# Point mutations in a minibinder against an ester cyclase

The target is an ester cyclase from Actinomycetota, or possibly one domain of it.

Target sequence: MEDTRAEDVMRAMVTMFASGDPSLATDFVDESYLDHQGLGEGPLRGVHGFAFVVRTNFASYRDLDVRIEDLFASGDRVVARITWQGHRINGEYVVRRTIDILRIENGRAVEHWGAAS

Starting minibinder, 65 residues: MSEEAEKKKREAARKLRRIVRANPGDPYKIAKAEFEFDDSLEELGLLEPAKFTSIKEIQKIVEED

This is the structural model for those sequences.
Amino acid sequence: MEDTRAEDVMRAMVTMFASGDPSLATDFVDESYLDHQGLGEGPLRGVHGFAFVVRTNFASYRDLDVRIEDLFASGDRVVARITWQGHRINGEYVVRRTIDILRIENGRAVEHWGAAS
Amino acid sequence: MSEEAEKKKREAARKLRRIVRANPGDPYKIAKAEFEFDDSLEELGLLEPAKFTSIKEIQKIVEED
Repeated sequence: MEDTRAEDVMRAMVTMFASGDPSLATDFVDESYLDHQGLGEGPLRGVHGFAFVVRTNFASYRDLDVRIEDLFASGDRVVARITWQGHRINGEYVVRRTIDILRIENGRAVEHWGAAS
Repeated sequence: MSEEAEKKKREAARKLRRIVRANPGDPYKIAKAEFEFDDSLEELGLLEPAKFTSIKEIQKIVEED
């Protein structure tokens, strides 16, 4: 796996989160995908699991902005440091920071771990 | 599309609208309702597996009277 492709997968997934549109998911997310973080209620799986997290996260903001602060790949892993910000539905402005790791196989995400600060 | 399929599609759209309008502060319930709508369309052959109704179309359905 080339580092450029792994970074592109992370960028594509972040783009889907930023827009709330998971339509690229079948190109970048494998059907075996496992998201260990999910929505905090246990793992979510597959393209549908990924899309569910995308939609739920987008729906929690009025005006979501997502920015990749750091991005690097090593072997079959890609890591991003991401800032998420916007107004929640109740009007509160929030800034959330995460570190996200994807495992990549055959040019698609197969696993995700995330942590928030 | 059969008369039965059209009825099921209208029922799915009404359920989506009802849930989204009733839960404006609950992104989990909103996303779940959107996915249940997509599942209904897929069962009817109106949406390909692993595809999703666009946010624009969802908003249109929710805003209908």

The site is largely a helical surface running from target Val47 to Ser60, where the aromatic side chains of His48, Phe52 and Phe58 lie near the positively charged Arg55. It also takes in Ser19 to Thr26, a stretch whose loop carries the acidic Asp21, and Ile89 in another loop. All structures and outcomes here are computed predictions, untested by experiment.

Each mutant carries one mutation made on the running best, which at first is the starting design. Mutations are always in the binder.

## F35V

Does F35V hurt or help binding to the target?

Prediction: It hurts. Binder Phe35, in helix 2, lies against target His48, Ala51, Phe52 and Arg55. With valine, the binder cannot be placed reliably on the target. Valine is short and branches close to the backbone, which tends to suit helices poorly and may be the trouble here. The starting design stays.

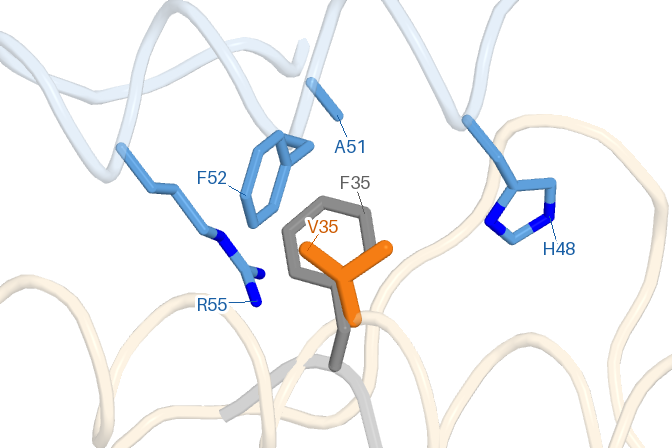
F35V beside target His48, Ala51, Phe52 and Arg55, with the old side chain gray, the new one orange and target residues blue. In every panel, a dashed line is a polar contact in that particular model; the discussion ignores those that don't recur across predictions.

## Y28N

Statement: Y28N would impair recognition of the target. True?

Prediction: True, recognition would be impaired. Binder Tyr28, in helix 2, rests against target Phe52, and the mutant has no dependable bound structure. Small, polar asparagine probably cannot replace the broad surface that one aromatic ring offers another. Tyrosine is kept.

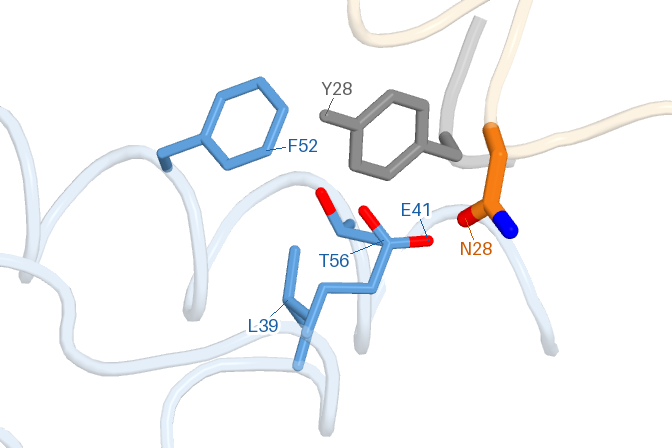
Y28N, overlaid on the earlier pose, with target Leu39, Glu41, Phe52 and Thr56.

## I55L

If I55L were made, would binding to the target suffer?

Prediction: Yes, binding would suffer. Binder Ile55, in helix 3, contacts target Gly20 and Phe58, while the mutant's placement is uncertain. Leucine has the same size and a similar greasiness but branches differently, which suggests that shape matters here. The mutation is dropped.

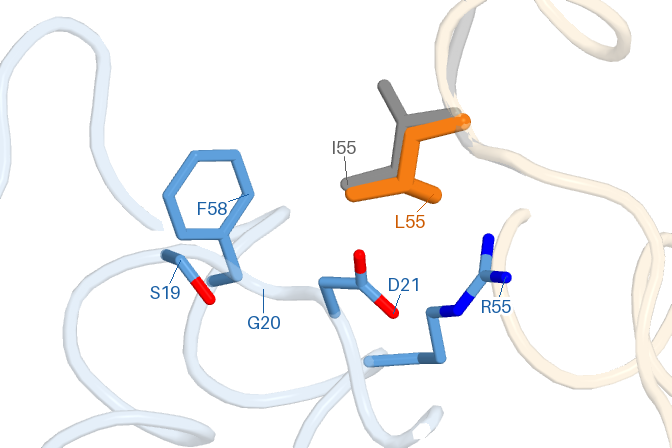
I55L, overlaid on the earlier pose, with target Ser19, Gly20, Asp21, Arg55 and Phe58.

## E42Q

Does E42Q hurt or help binding?

Prediction: It hurts. Binder Glu42, in helix 2, has no consistent contact with the target, yet replacing its charge with a neutral amide leaves the complex poorly defined. The contacts do not explain this. Glutamate stays.

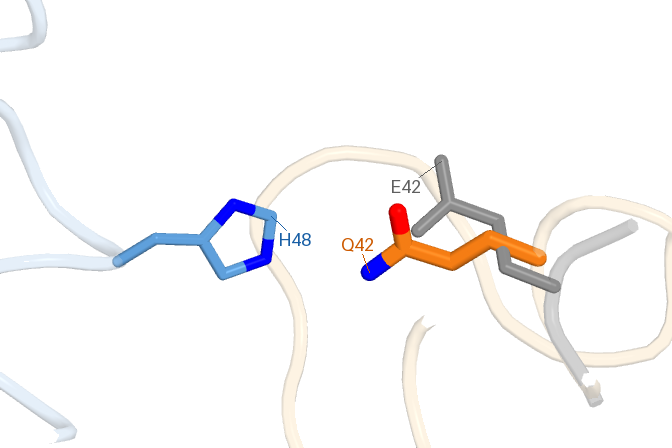
E42Q with target His48.

## A50G

Statement: A50G would impair recognition of the target. True?

Prediction: Not true; recognition would improve greatly. Binder Ala50, in the loop between helices 2 and 3, grazes target Thr26 and Val47, and glycine grazes only Thr26. Elsewhere, binder Tyr28 gains packing against target Thr56, and binder Glu34 and Phe52 against target Arg55. Binder Ala31 loses its contact with target Phe52, and binder Ile55 its contact with target Gly20.

Glycine allows backbone angles that are difficult for alanine, so the loop may relax and let the interface settle differently. This mutant becomes the running best.

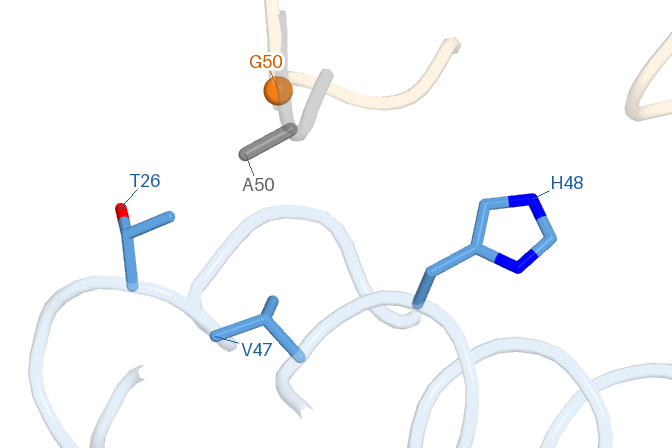
A50G with target Thr26, Val47 and His48.

## P24F

If P24F were made, would binding suffer?

Prediction: Yes, severely. Binder Pro24 sits in a loop and brushes target Ile89. Phenylalanine might seem a good partner for that greasy residue, but no convincing complex emerges. Proline's rigid backbone may help shape the approach to helix 2, or the larger ring may not fit. Proline is retained.

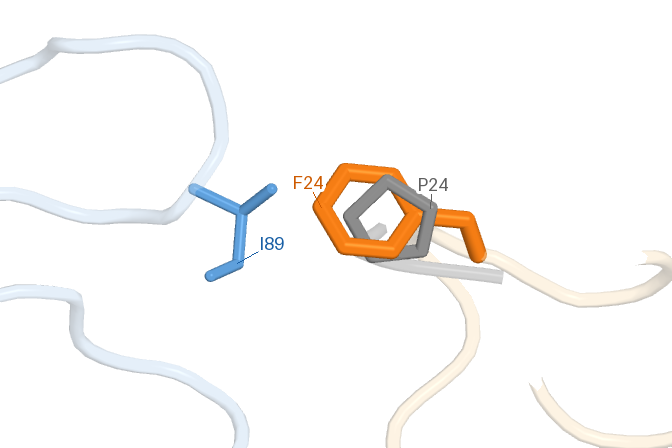
P24F with target Ile89.

## K51A

Does K51A hurt or help binding?

Prediction: It hurts badly. Binder Lys51, a loop residue, forms a hydrogen bond with target Thr26. Alanine has neither the reach nor a side-chain donor, and the mutant finds no clear position on the target. That bond plausibly helps anchor the loop. Lysine stays.

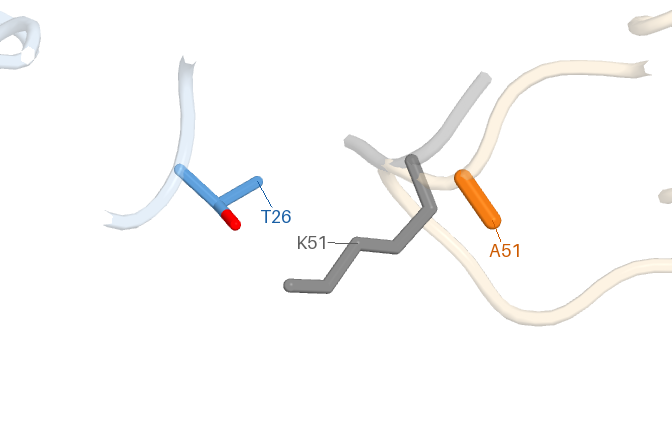
K51A with target Thr26.

## Q59M

Statement: Q59M would impair recognition of the target. True?

Prediction: True, recognition would be greatly impaired. Binder Gln59, in helix 3, makes no lasting contact with the target, but with nonpolar methionine the bound arrangement becomes uncertain. No direct contact accounts for the loss. The running best is unchanged.

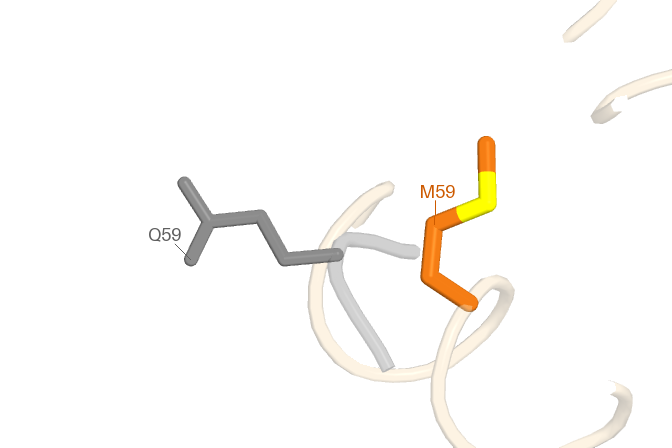
Q59M, overlaid on the earlier pose, with no target residue near enough to draw.

## I30Y

If I30Y were made, would binding suffer?

Prediction: Yes, a great deal. In the running best, binder Ile30 in helix 2 sits against target Ala59, a pairing of two aliphatic side chains. The mutant cannot be docked with confidence, perhaps because tyrosine's long ring and polar tip fit that spot poorly. Isoleucine is kept.

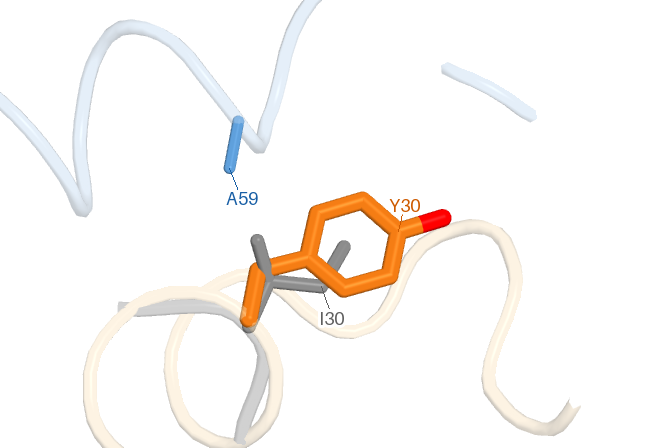
I30Y, overlaid on the earlier pose, with target Ala59.

## Y28L

Does Y28L hurt or help binding?

Prediction: It hurts greatly. Binder Tyr28 now spans target Leu39, Phe52 and Thr56, whereas leucine reaches only Thr56. Binder Ala31 regains contact with target Phe52 without making up the difference. Since both polar asparagine and greasy leucine fall short, this position seems to need tyrosine's reach and flat ring. Tyrosine stays.

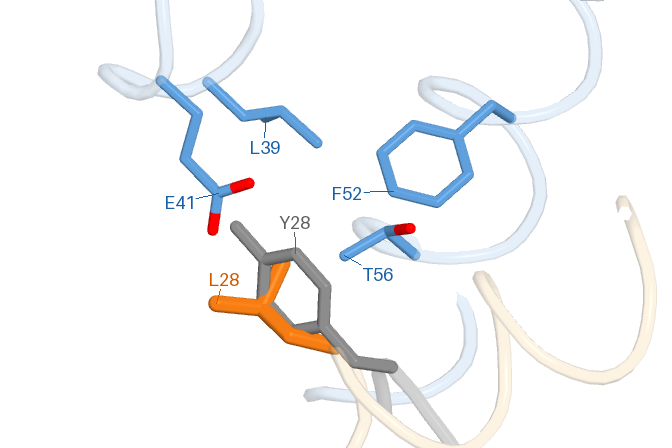
Y28L with target Leu39, Glu41, Phe52 and Thr56.

## D38G

Statement: D38G would impair recognition of the target. True?

Prediction: True, and by a wide margin. Binder Asp38, in helix 2, forms a salt bridge with target Arg55. Glycine removes the acidic group and leaves no trustworthy bound structure. It also tends to loosen helices, so lost charge and added flexibility may both contribute. Aspartate is retained.

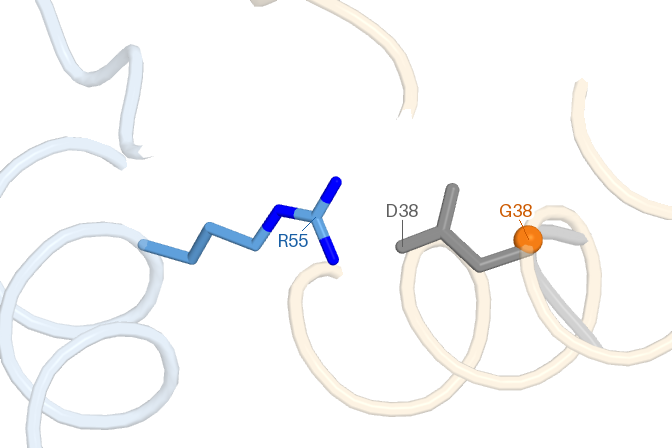
D38G, overlaid on the earlier pose, with target Arg55.

## I55R

If I55R were made, would binding suffer?

Prediction: No, binding would actually improve. In the running best, binder Ile55 lies against target Asp21 and Phe58 and makes a backbone hydrogen bond to Asp21. Arginine keeps all of these, adds packing against target Gly20 and forms a hydrogen bond to that residue's backbone.

Its long stem probably stands in for isoleucine while its tip supplies a donor that neither isoleucine nor leucine has. The gain apparently outweighs the like charge of target Arg55 nearby. The running best now carries A50G and I55R.

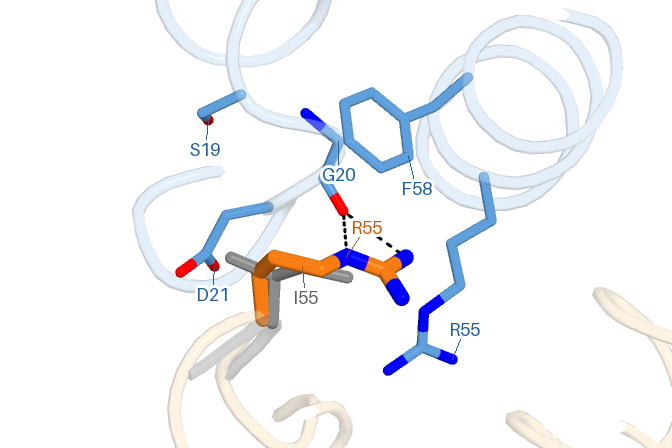
I55R with target Ser19, Gly20, Asp21, Arg55 and Phe58.

## F52N

Does F52N hurt or help binding?

Prediction: It hurts severely. Binder Phe52 reaches from the loop into a patch formed by target Pro22, Val47, Ala51 and Arg55. With asparagine, no reliable complex is found. A small amide is likely a poor cover for this mostly nonpolar surface. Phenylalanine stays.

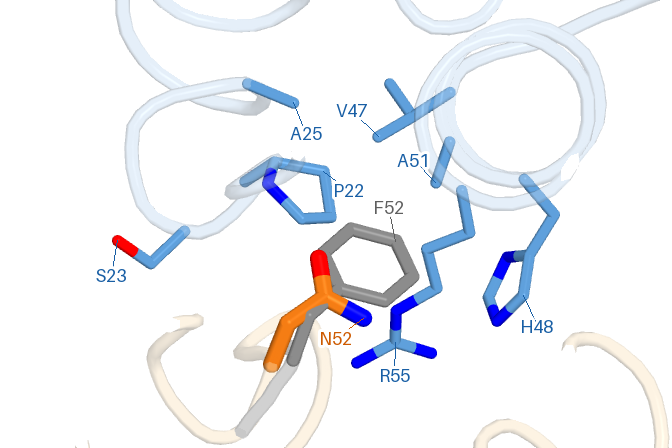
F52N, overlaid on the earlier pose, with target Pro22, Ser23, Ala25, Val47, His48, Ala51 and Arg55.

## F35Y

Statement: F35Y would impair recognition of the target. True?

Prediction: True, recognition would be sharply impaired. Binder Phe35 still meets target His48, Ala51, Phe52 and Arg55. Tyrosine adds only a hydroxyl, yet the binder's position becomes doubtful. There may be no room to lengthen a ring with so many close neighbours. The mutation is set aside.

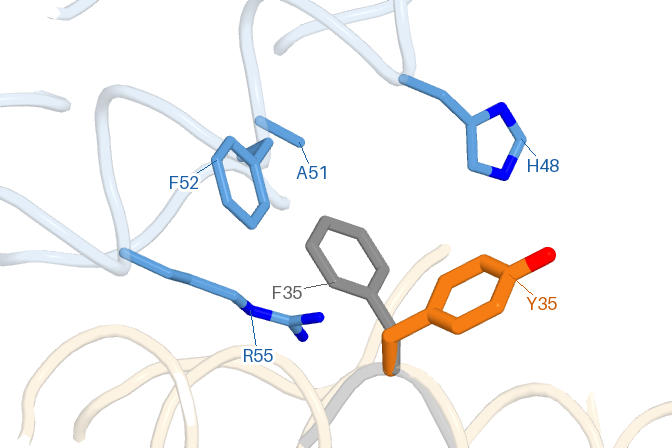
F35Y, overlaid on the earlier pose, with target His48, Ala51, Phe52 and Arg55.

## K51H

If K51H were made, would binding suffer?

Prediction: Yes, binding would suffer. Histidine stays in contact with target Thr26 but loses the hydrogen bond made by binder Lys51. Together with the alanine mutant, this suggests that simple contact only partly replaces a long, flexible donor. Lysine is kept.

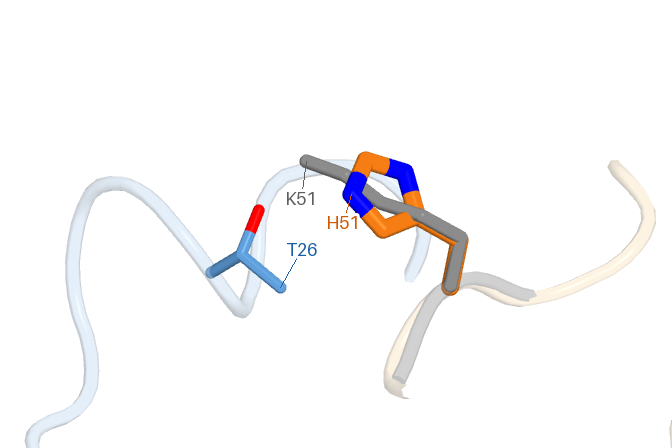
K51H with target Thr26.

## S54D

Does S54D hurt or help binding?

Prediction: It hurts a great deal. Binder Ser54, in the loop, lightly touches target Asp21 and Ser23, and the mutant has no well-defined placement. Bringing a negative charge close to target Asp21 could cause repulsion, and the larger side chain could also disturb the loop. Serine stays.

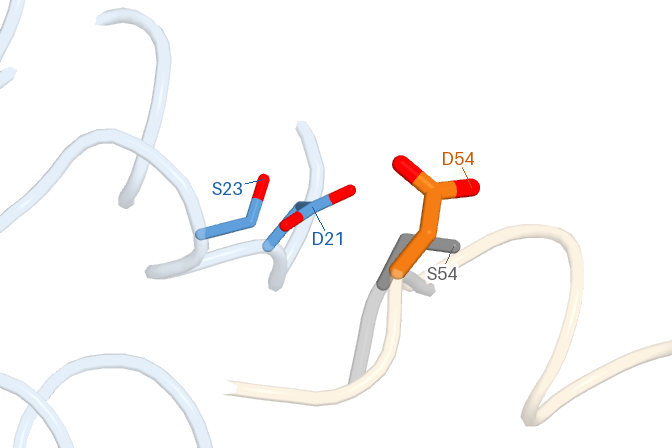
S54D, overlaid on the earlier pose, with target Asp21 and Ser23.

## F52Y

Statement: F52Y would impair recognition of the target. True?

Prediction: True, recognition would be far poorer. Like binder Phe52, tyrosine contacts target Pro22, Ala51 and Arg55, but it trades Val47 for Ser23. Binder Lys51 also loses its hydrogen bond to target Thr26, and binder Arg55 loses both its packing and its backbone hydrogen bond with target Asp21. Making room for the hydroxyl appears to shift the ring and its neighbours along the chain. Phenylalanine is retained.

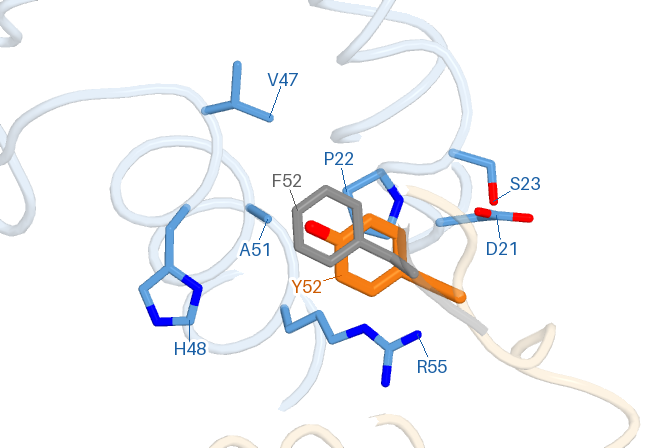
F52Y with target Asp21, Pro22, Ser23, Val47, His48, Ala51 and Arg55.

## I58D

If I58D were made, would binding suffer?

Prediction: Yes, badly. Binder Ile58, in helix 3, only skims target Arg55. Aspartate could in principle pair with that arginine, but the mutant yields no credible complex. Isoleucine may instead be supporting the binder's own fold, which a charged group would upset. The running best is unchanged.

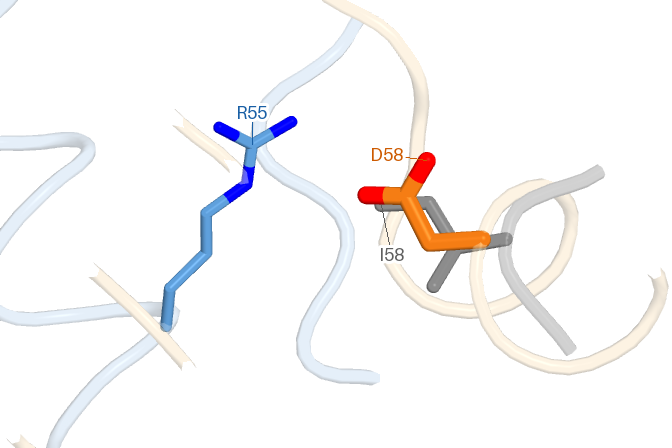
I58D, overlaid on the earlier pose, with target Arg55.

## F35E

Does F35E hurt or help binding?

Prediction: It helps. Glutamate gives up the packing of binder Phe35 against target His48, Ala51, Phe52 and Arg55, keeping only a light touch on the last two. Meanwhile, binder Lys32 gains contact with target Phe52, and binder Phe52 with target Ala25.

Removing the ring may let these residues settle closer, although valine also removed it and did worse, on an earlier design. Glutamate may differ because it suits a helix better than valine, is slimmer than tyrosine and brings a negative charge near target Arg55, though it makes no salt bridge. This mutant becomes the running best.

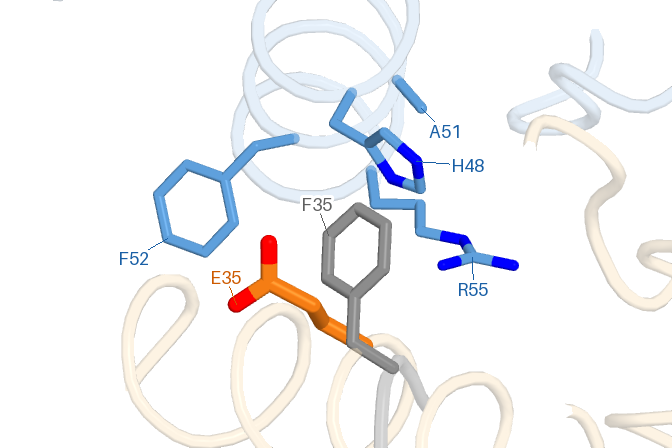
F35E with target His48, Ala51, Phe52 and Arg55.

## A50G, I55R and F35E together

The best design overall carries these three mutations. It is predicted to bind far better than the starting design, and its interface is modelled with confidence.

Final sequence: MSEEAEKKKREAARKLRRIVRANPGDPYKIAKAEEEFDDSLEELGLLEPGKFTSRKEIQKIVEED

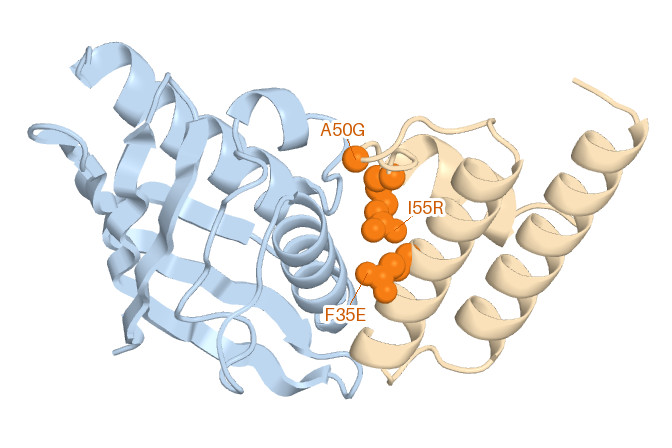
The whole final complex, with the target pale blue, the binder pale orange and the side chains that differ from the start as orange spheres.

## What this target wants from a binder

The predictions favor a binder helix laid along the target's helical face. Binder Pro27, Ile30 and Ala31 supply compact nonpolar surfaces around target Thr56 and Ala59, while binder Tyr28, Ala31 and Lys32 cover target Phe52, with the aromatic ring preferred at position 28. Target Arg55 is the polar hub, taking salt bridges from binder Glu34 and Asp38 and a backbone hydrogen bond from binder Thr53. At binder position 35, glutamate is favored over phenylalanine, and phenylalanine over valine or tyrosine.

In the binder's loop and helix 3, the predictions favor glycine at 50, lysine at 51 to bond with target Thr26, and phenylalanine at 52 for the patch around target Pro22, Val47 and Ala51. At binder position 55 they favor arginine, which combines packing with a hydrogen bond to the backbone of target Gly20.

They disfavor tyrosine at binder positions 30, 35 and 52, smaller replacements at 28, 38, 51 and 52, and aspartate at 54 or 58. They also favor keeping binder Pro24, Glu42 and Gln59: a residue with little or no target contact is not necessarily free to change.